Seventeen steps would be a hint, so the title stays general.

Shaping a minibinder for aspartate/glutamate leucyltransferase

A phenylalanine sits on a strand of bacterial aspartate/glutamate leucyltransferase, near a loop bearing a proline and a histidine. It is part of the site where a 72-residue minibinder rests two helices and a tail. All structures and binding effects here are computed from modelled interfaces, not measured.

Target sequence: MNDTRPLRFFRTPRQDCPYLEEEVAVQRLVDPHRELDPPTYTDLLAAGYRRSGCLVYRPDCPECSACRAARIPVAEFRPTRGQRRTSRRNADLRVRLRPPRITAENFELYRRYLAARHRGGGMDDPTPEQFLEFFTCHWCPTLFLELTDGTGRLLAVAVTDVLEDGLSAVYTFFDPDLPRRGLGVQAILTQIQLARARGLEWLYLGYWIPDSPKMAYKVDFRPVELFEEGAWHRWEERPRPGDG

Starting binder: SFIKMVLRQLLGYMQRLHKIVKDERVKRQLKDQIKETEETLAGNSGKSQMMEVLKKIIQLLVANGLRFPVGE

The predicted pose of the binder on its target:
């Protein structure tokens, strides 16, 4: 049954920004009691929102606009020389599209990925039951985009939402022992190819944060649009001093 | 995780409200919800359980006319 009432939104209390020192963070949340549907979720992504599980949100910081949602117009995408090199390096990989399911192989890959990112620390150790809760929501069509090598070994999983106008890169995990393959970059290149092959317009990448190493890479995929002041704008890299 | 961060923010807010609310029924509801939220944050809770707690917090605030911060 479709609920036609307007969505309610809530703002979180102010807190120190987890990404930028001296900044105040506020998030705008879609009412989590509301069951969404794919058209509504598509509209929210087009308005700069993203999801974490079933919780849909976007930044609403009072004095900061550094976190900008990013999306790639896939028909116009042109890889850089480095991205073409990554694609050639991974030419042996095969792409499989799977419904989101837990397997011993993909769960173990996820555990290895988390361990490499949380060296010696207080990592949450997800249970198999919690695995799908991290990546999916029942009202959203989601695919696991799997990259396997020539022996069939699983190297990467890109959790990918299917929208009316595009795909969304929700989360990617990959073999941490193969850094020279550039599997994170390869996953995005593969998602762009999939969106183009399906005649879709966009690949949504989540938030770009220029001073965060984990978030800065998203503008490396060109052209890219950033959500600023209520609208999407083509991002232009500014000339550096001395480019003469 | 993002939802964990949101729950921590709301925990702090409920603790501040608990100190100033005079209605004893609402004060007890806040105390109970604070306890549940603390237990959820301390445990190895999945996103589904954390989402359920988030829903309860929002419902408690709305149902008792307690102000949920809104955009300016």
């Amino acid at each position: 049954m479709n609920d036609t009432r307007p969505l309610r939104f809530f703002r979180t209390p102010r807190q120190d920004c987890p990404y930028l020192e001296e900044e105040v963070a506020v998030q705008r949340l879609v009412d989590p009691h509301r069951e969404l549907d794919p058209p509504t979720y598509t509209d929210l992504l087009a308005a700069g929102y993203r999801r974490s599980g079933c919780l849909v949100y976007r930044p609403d910081c009072p004095e900061c606009s550094a976190c900008r949602a990013a999306r790639i117009p896939v028909a116009e995408f042109r890889p850089t020389r480095g991205q073409r090199r990554t694609s050639r390096r991974n030419a042996d990989l095969r792409v499989r599209l799977r419904p989101p399911r837990i397997t011993a192989e993909n769960f173990e890959l996820y555990r290895r990925y988390l361990a490499a990112r949380h060296r010696g620390g207080g990592m949450d150790d997800p249970t198999p039951e919690q695995f799908l809760e991290f990546f999916t929501c029942h009202w959203c069509p989601t695919l696991f985009l799997e990259l396997t090598d020539g022996t069939g070994r699983l190297l990467a999983v890109a959790v990918t939402d299917v929208l009316e106008d595009g795909l969304s890169a929700v989360y990617t995990f990959f073999d941490p022992d193969l850094p020279r393959r550039g599997l994170g970059v390869q996953a995005i290149l593969t998602q762009i190819q999939l969106a183009r092959a399906r005649g879709l317009e966009w690949l949504y990448l989540g938030y770009w944060i220029p001073d965060s190493p984990k978030m800065a890479y998203k503008v490396d995929f060109r052209p890219v649009e950033l959500f600023e002041e209520g609208a999407w704008h083509r991002w232009e890299e500014r000339p550096r001093p001395g480019d003469g | 995780s993002f939802i964990k961060m949101v729950l921590r923010q709301l925990l702090g807010y409920m603790q501040r409200l608990h100190k100033i609310v005079k209605d004893e029924r609402v004060k007890r509801q806040l105390k109970d919800q604070i306890k549940e939220t603390e237990e959820t944050l301390a445990g190895n809770s999945g996103k589904s359980q954390m989402m359920e707690v988030l829903k309860k917090i929002i419902q408690l605030l709305v149902a008792n006319g307690l102000r949920f911060p809104v955009g300016e």

Each step makes substitutions in the reference, the best binder so far.

1. Binder L10 rests against target P13, and binder V62 against target F10. What happens to affinity when L10→K + V62→E is introduced? Predicted affinity falls sharply, and no reliable pose emerges. Putting charges at nonpolar contacts is the likely problem, though neither substitution can be blamed alone.

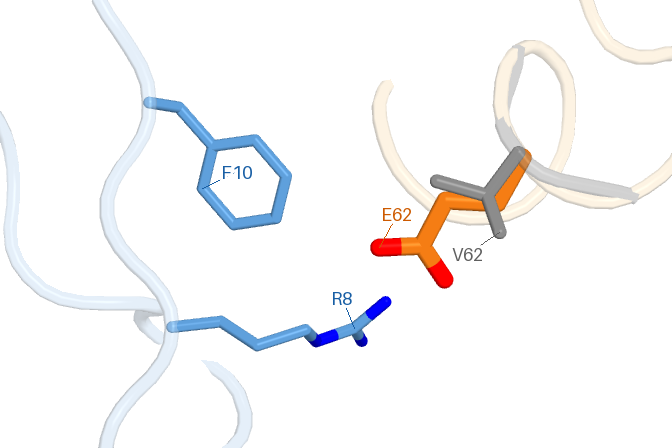
V62→E near target R8 and F10, with the variant laid onto the earlier pose, the old side chain gray, the new one orange and target residues blue. Each close-up shows one of several predicted models, with close polar atoms joined by dashes; the text counts only contacts that most of the models share.

2. Binder I3, on the first helix, touches target L55. Where does I3→K belong: stronger binder, weaker binder, or no change? A much weaker binder, by prediction. Its placement becomes uncertain, probably because a charged lysine is a poor partner for leucine.

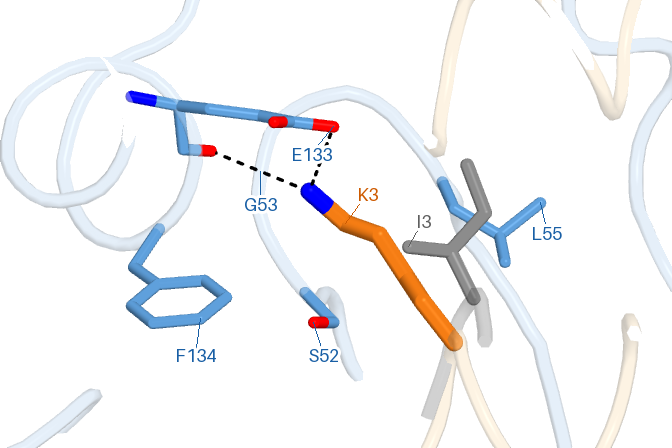
I3→K with target S52, G53, L55, E133 and F134.

3. In the binder's tail, V70 only grazes target R11. Would the V70→S variant lose grip? No, its predicted grip stays about the same. Serine grazes the same arginine, suggesting that valine's nonpolar surface contributes little here.

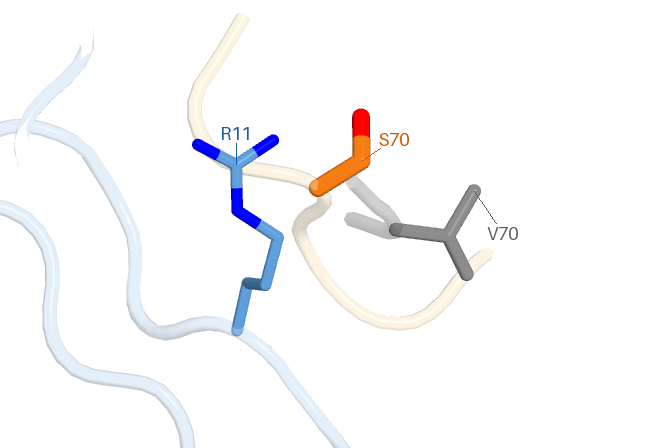
V70→S beside target R11.

4. Binder F68, also in the tail, lies against target F10 and R11. Does F68→I weaken the interaction? Yes, the modelled interaction weakens. With no dependable pose for the variant, the contacts cannot say why.

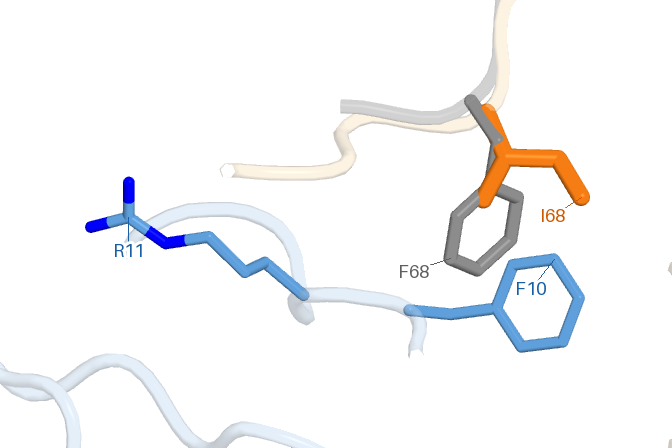
F68→I beside target F10 and R11.

5. On the binder's third helix, K47 hydrogen-bonds to target S52 and the backbone of F134, while its own backbone bonds to target E133. Would swapping in K47→H be an upgrade? Yes, a predicted upgrade, and it becomes the reference. Histidine keeps the E133 bond, nestles against target G53 and bonds to the backbone of target S52 and C54. Its compact, polar ring plausibly suits this turn in the chain. Elsewhere, binder S48 gains a bond to E133, while binder Q9 loses one to target P13.

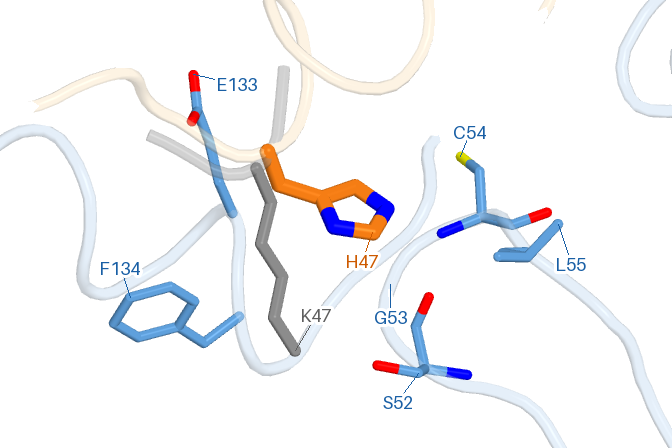
K47→H among target S52, G53, C54, E133 and F134.

6. Binder L10 meets target P13, while binder I58 sits among target F10, P32 and H33. Is L10→A + I58→Y predicted to be the better binder? No, it is predicted far worse, with no trustworthy pose. Alanine may be too small or tyrosine too bulky, but the pairing leaves that open.

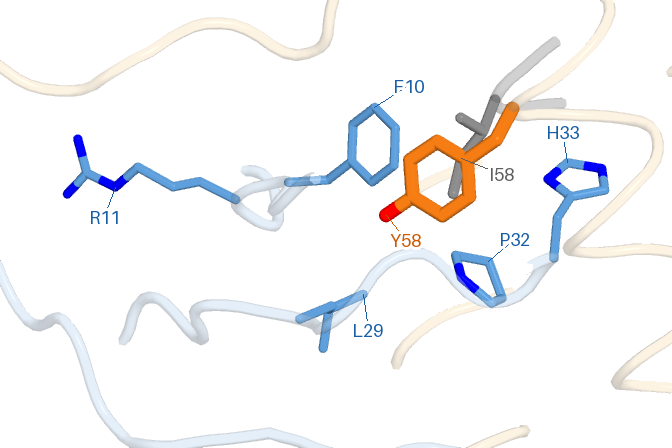
I58→Y with target F10, P32 and H33.

7. The binder's last residue, E72, has no lasting contact with the target. What happens to affinity with E72→Q? Computed affinity holds about steady. Glutamine reaches target R14, but a contact at a presumably mobile chain end may be worth little. The reference keeps E72.

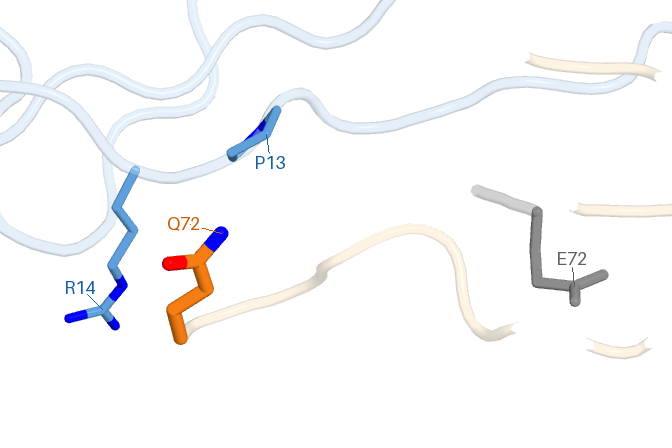
E72→Q near target P13 and R14, with the old binder laid onto the new pose.

8. E72→D shortens that same unengaged side chain and keeps its charge. Is the result stronger, weaker, or unchanged? Essentially no change is predicted. Aspartate finds no steady partner either, which probably explains the tie.

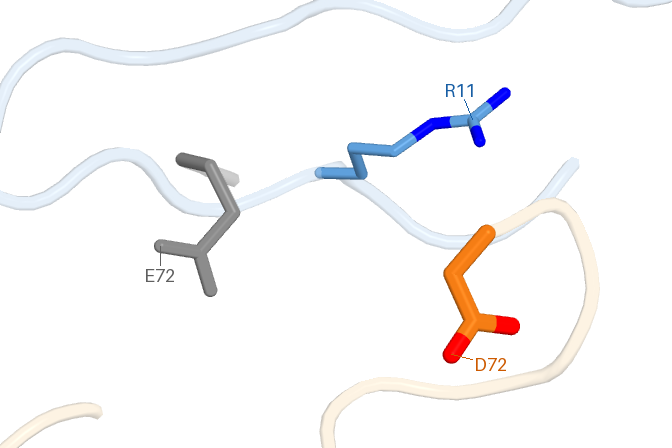
E72→D near target R11, with the old binder laid onto the new pose.

9. With H47 in the reference, binder F68 still touches target F10 and R11. Would F68→I lose grip now? No, its expected grip stays about the same. Isoleucine keeps both contacts, and binder Q9 regains its bond to the backbone of target P13. The contrast with step 4 suggests that a substitution's effect can depend on the rest of the binder.

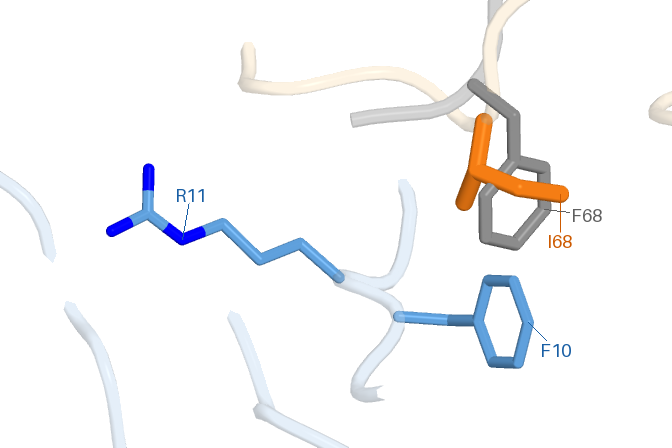
F68→I with target F10 and R11.

10. Binder F2 spans target Q27, L29, S52, L55 and Y57, and binder L10 touches target P13. Does F2→M + L10→F weaken the interaction? No, the predicted interaction tightens, and both substitutions join the reference. Methionine retains Q27, L55 and Y57, while the binder's new F10 covers target T12 as well as P13. Binder V6 also reaches target L29, and binder Q9 bonds to T12. The first helix may be seated better, though neither substitution can claim the credit alone.

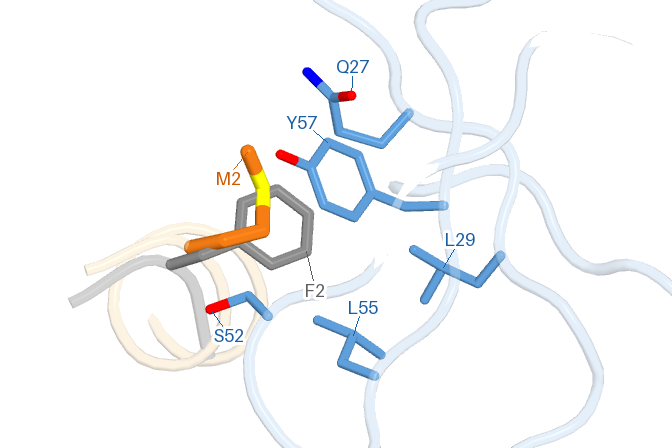
F2→M among target Q27, L29, S52, L55 and Y57.

11. Binder Q9 hydrogen-bonds to target T12 and the backbone of P13, and binder P69 leans on both residues. Suppose we swap in Q9→Y + P69→L: is that an upgrade? No, a predicted downgrade. Tyrosine touches T12 and its backbone bonds to target Q15, but glutamine's bonds are gone, and leucine merely brushes target R11. Either the lost bonds or the lost proline contacts could be responsible.

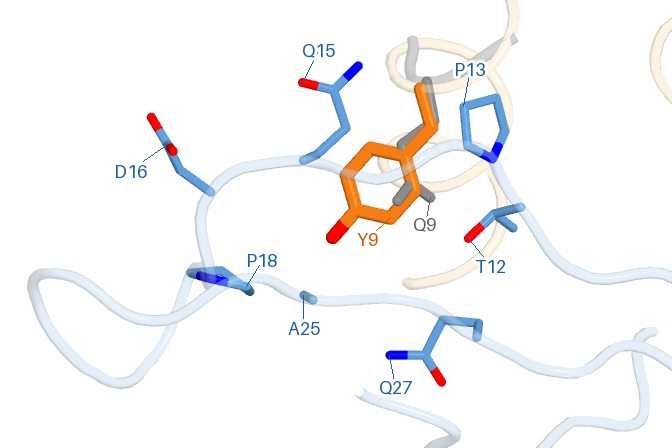
Q9→Y with target T12, P13 and Q15.

12. Binder F68 now contacts only target F10. Is F68→K predicted to be the better binder? Yes, far better, and it becomes the reference. Lysine itself hardly meets that phenylalanine, but binder V62 now rests against it, and binder R67 hydrogen-bonds to the backbone of target R11 and T12. The benefit therefore seems indirect, perhaps coming from a rearranged tail.

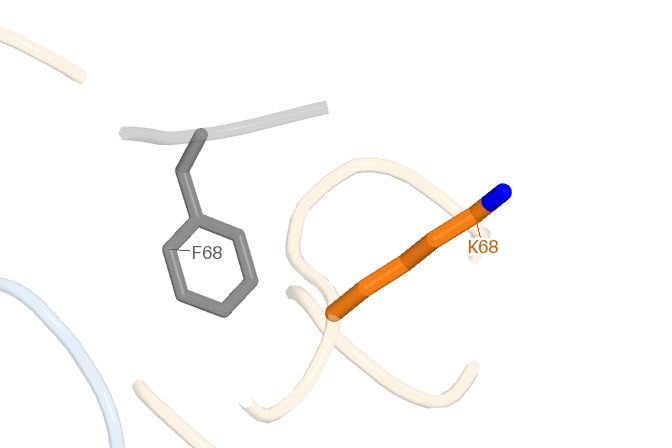
F68→K, with the old binder laid onto the new pose and no target residue close enough to draw.

13. Binder S48 touches target E133 and bonds to it through its own backbone, while binder E72 skims target R28. What does S48→K + E72→D do to affinity? Predicted affinity holds about steady, so neither is kept. Lysine preserves the E133 contacts, as is reasonable for a bond made by backbone. Aspartate settles against target F9, with no evident net benefit.

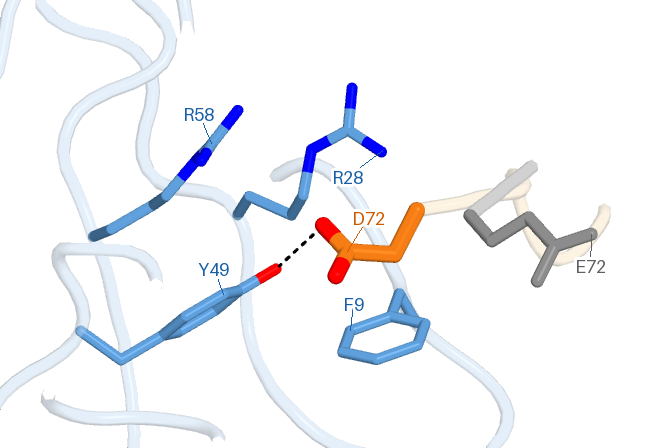
E72→D with target F9, R28, Y49 and R58.

14. In a binder loop, the backbone of S45 hydrogen-bonds to target Q130. Which bin fits S45→T: stronger, weaker, or no change? No appreciable change is computed. Threonine makes the same bond, so its extra methyl group probably matters little.

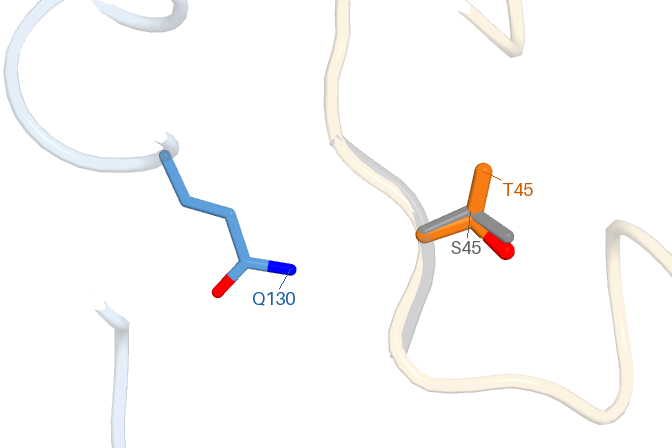
S45→T beside target Q130.

15. Binder I58 remains tucked among target F10, P32 and H33. Would I58→R lose grip? Yes, its predicted grip loosens greatly. Arginine forms a salt bridge with target D31 but approaches the like charge of target R8. Binder K55 and R67 lose bonds to target H33 and T12 respectively, and binder V62 parts from target F10. A long, charged side chain seems to disrupt more than the salt bridge repays.

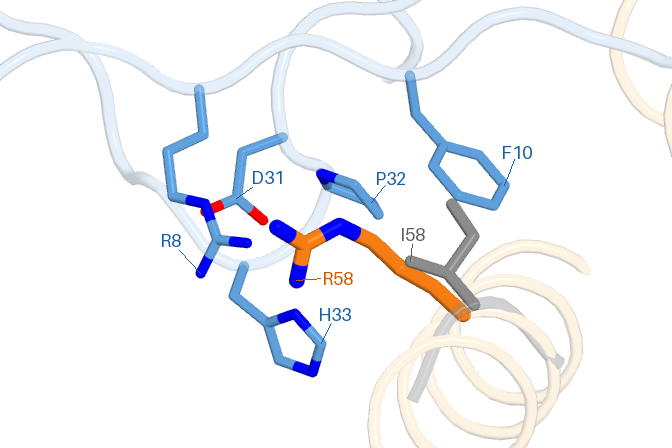
I58→R among target R8, F10, D31, P32 and H33.

16. Binder V6 contacts target T12 and L29, and binder V62 contacts target F10. Does V6→I + V62→L weaken the interaction? Yes, it is predicted to weaken. Both larger residues keep their partners, but binder M2 loses target L55 and binder M51 loses target P32. Extra bulk at either position may nudge the helices out of place.

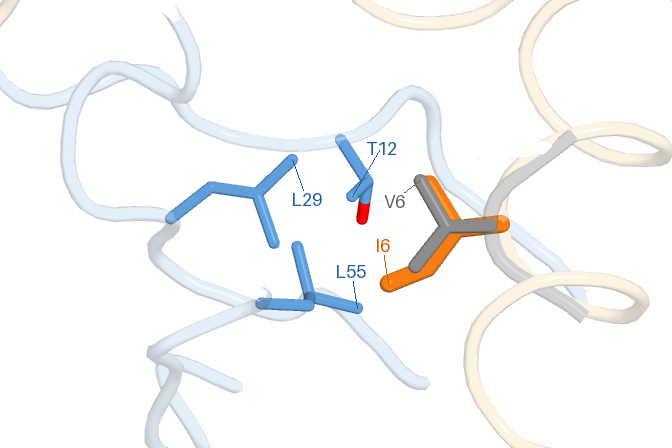
V6→I with target T12, L29 and L55.

17. Binder Q59 makes only glancing contact with target H33. Would Q59→A be an upgrade? No, the prediction is more of a wash, and Q59 stays. Alanine also skims H33, and binder M5 picks up target Q15. The glutamine side chain appears dispensable.

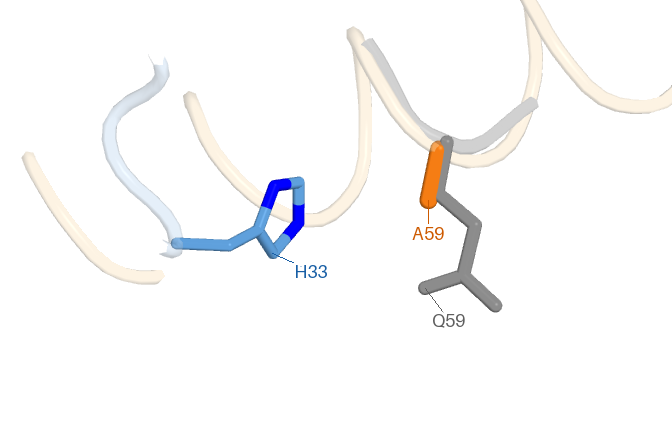
Q59→A beside target H33.

The best design overall comes from step 12. It carries F2→M + L10→F + K47→H + F68→K, has a confidently modelled interface and is predicted to bind far better than the start.

Final binder: SMIKMVLRQFLGYMQRLHKIVKDERVKRQLKDQIKETEETLAGNSGHSQMMEVLKKIIQLLVANGLRKPVGE

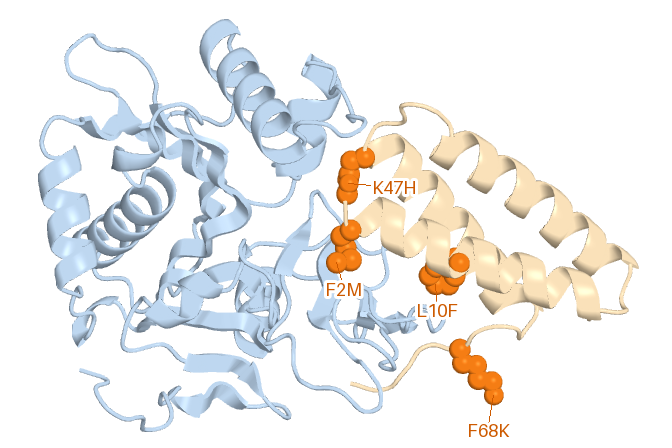
The final complex, with the target pale blue, the binder pale orange and side chains that differ from the start as orange spheres.

On the binder's first helix, the predictions favor nonpolar I3 against target L55 and, judged as a pair, M2 and F10. They also lean toward a small V6 and a hydrogen-bonding Q9 beside target T12, though neither is varied alone. On the third helix, they favor H47 against the target's S52–C54 backbone and modest nonpolar side chains at 58 and 62, facing target F10. In the tail, they prefer lysine to phenylalanine at 68, with neighboring R67 bonding to the target backbone.

Binder positions 45, 48, 59, 70 and 72 tolerate the substitutions tried. What the predictions disfavor is charge at nonpolar contacts, most clearly binder positions 3 and 58, and possibly extra bulk on the helix facing target F10.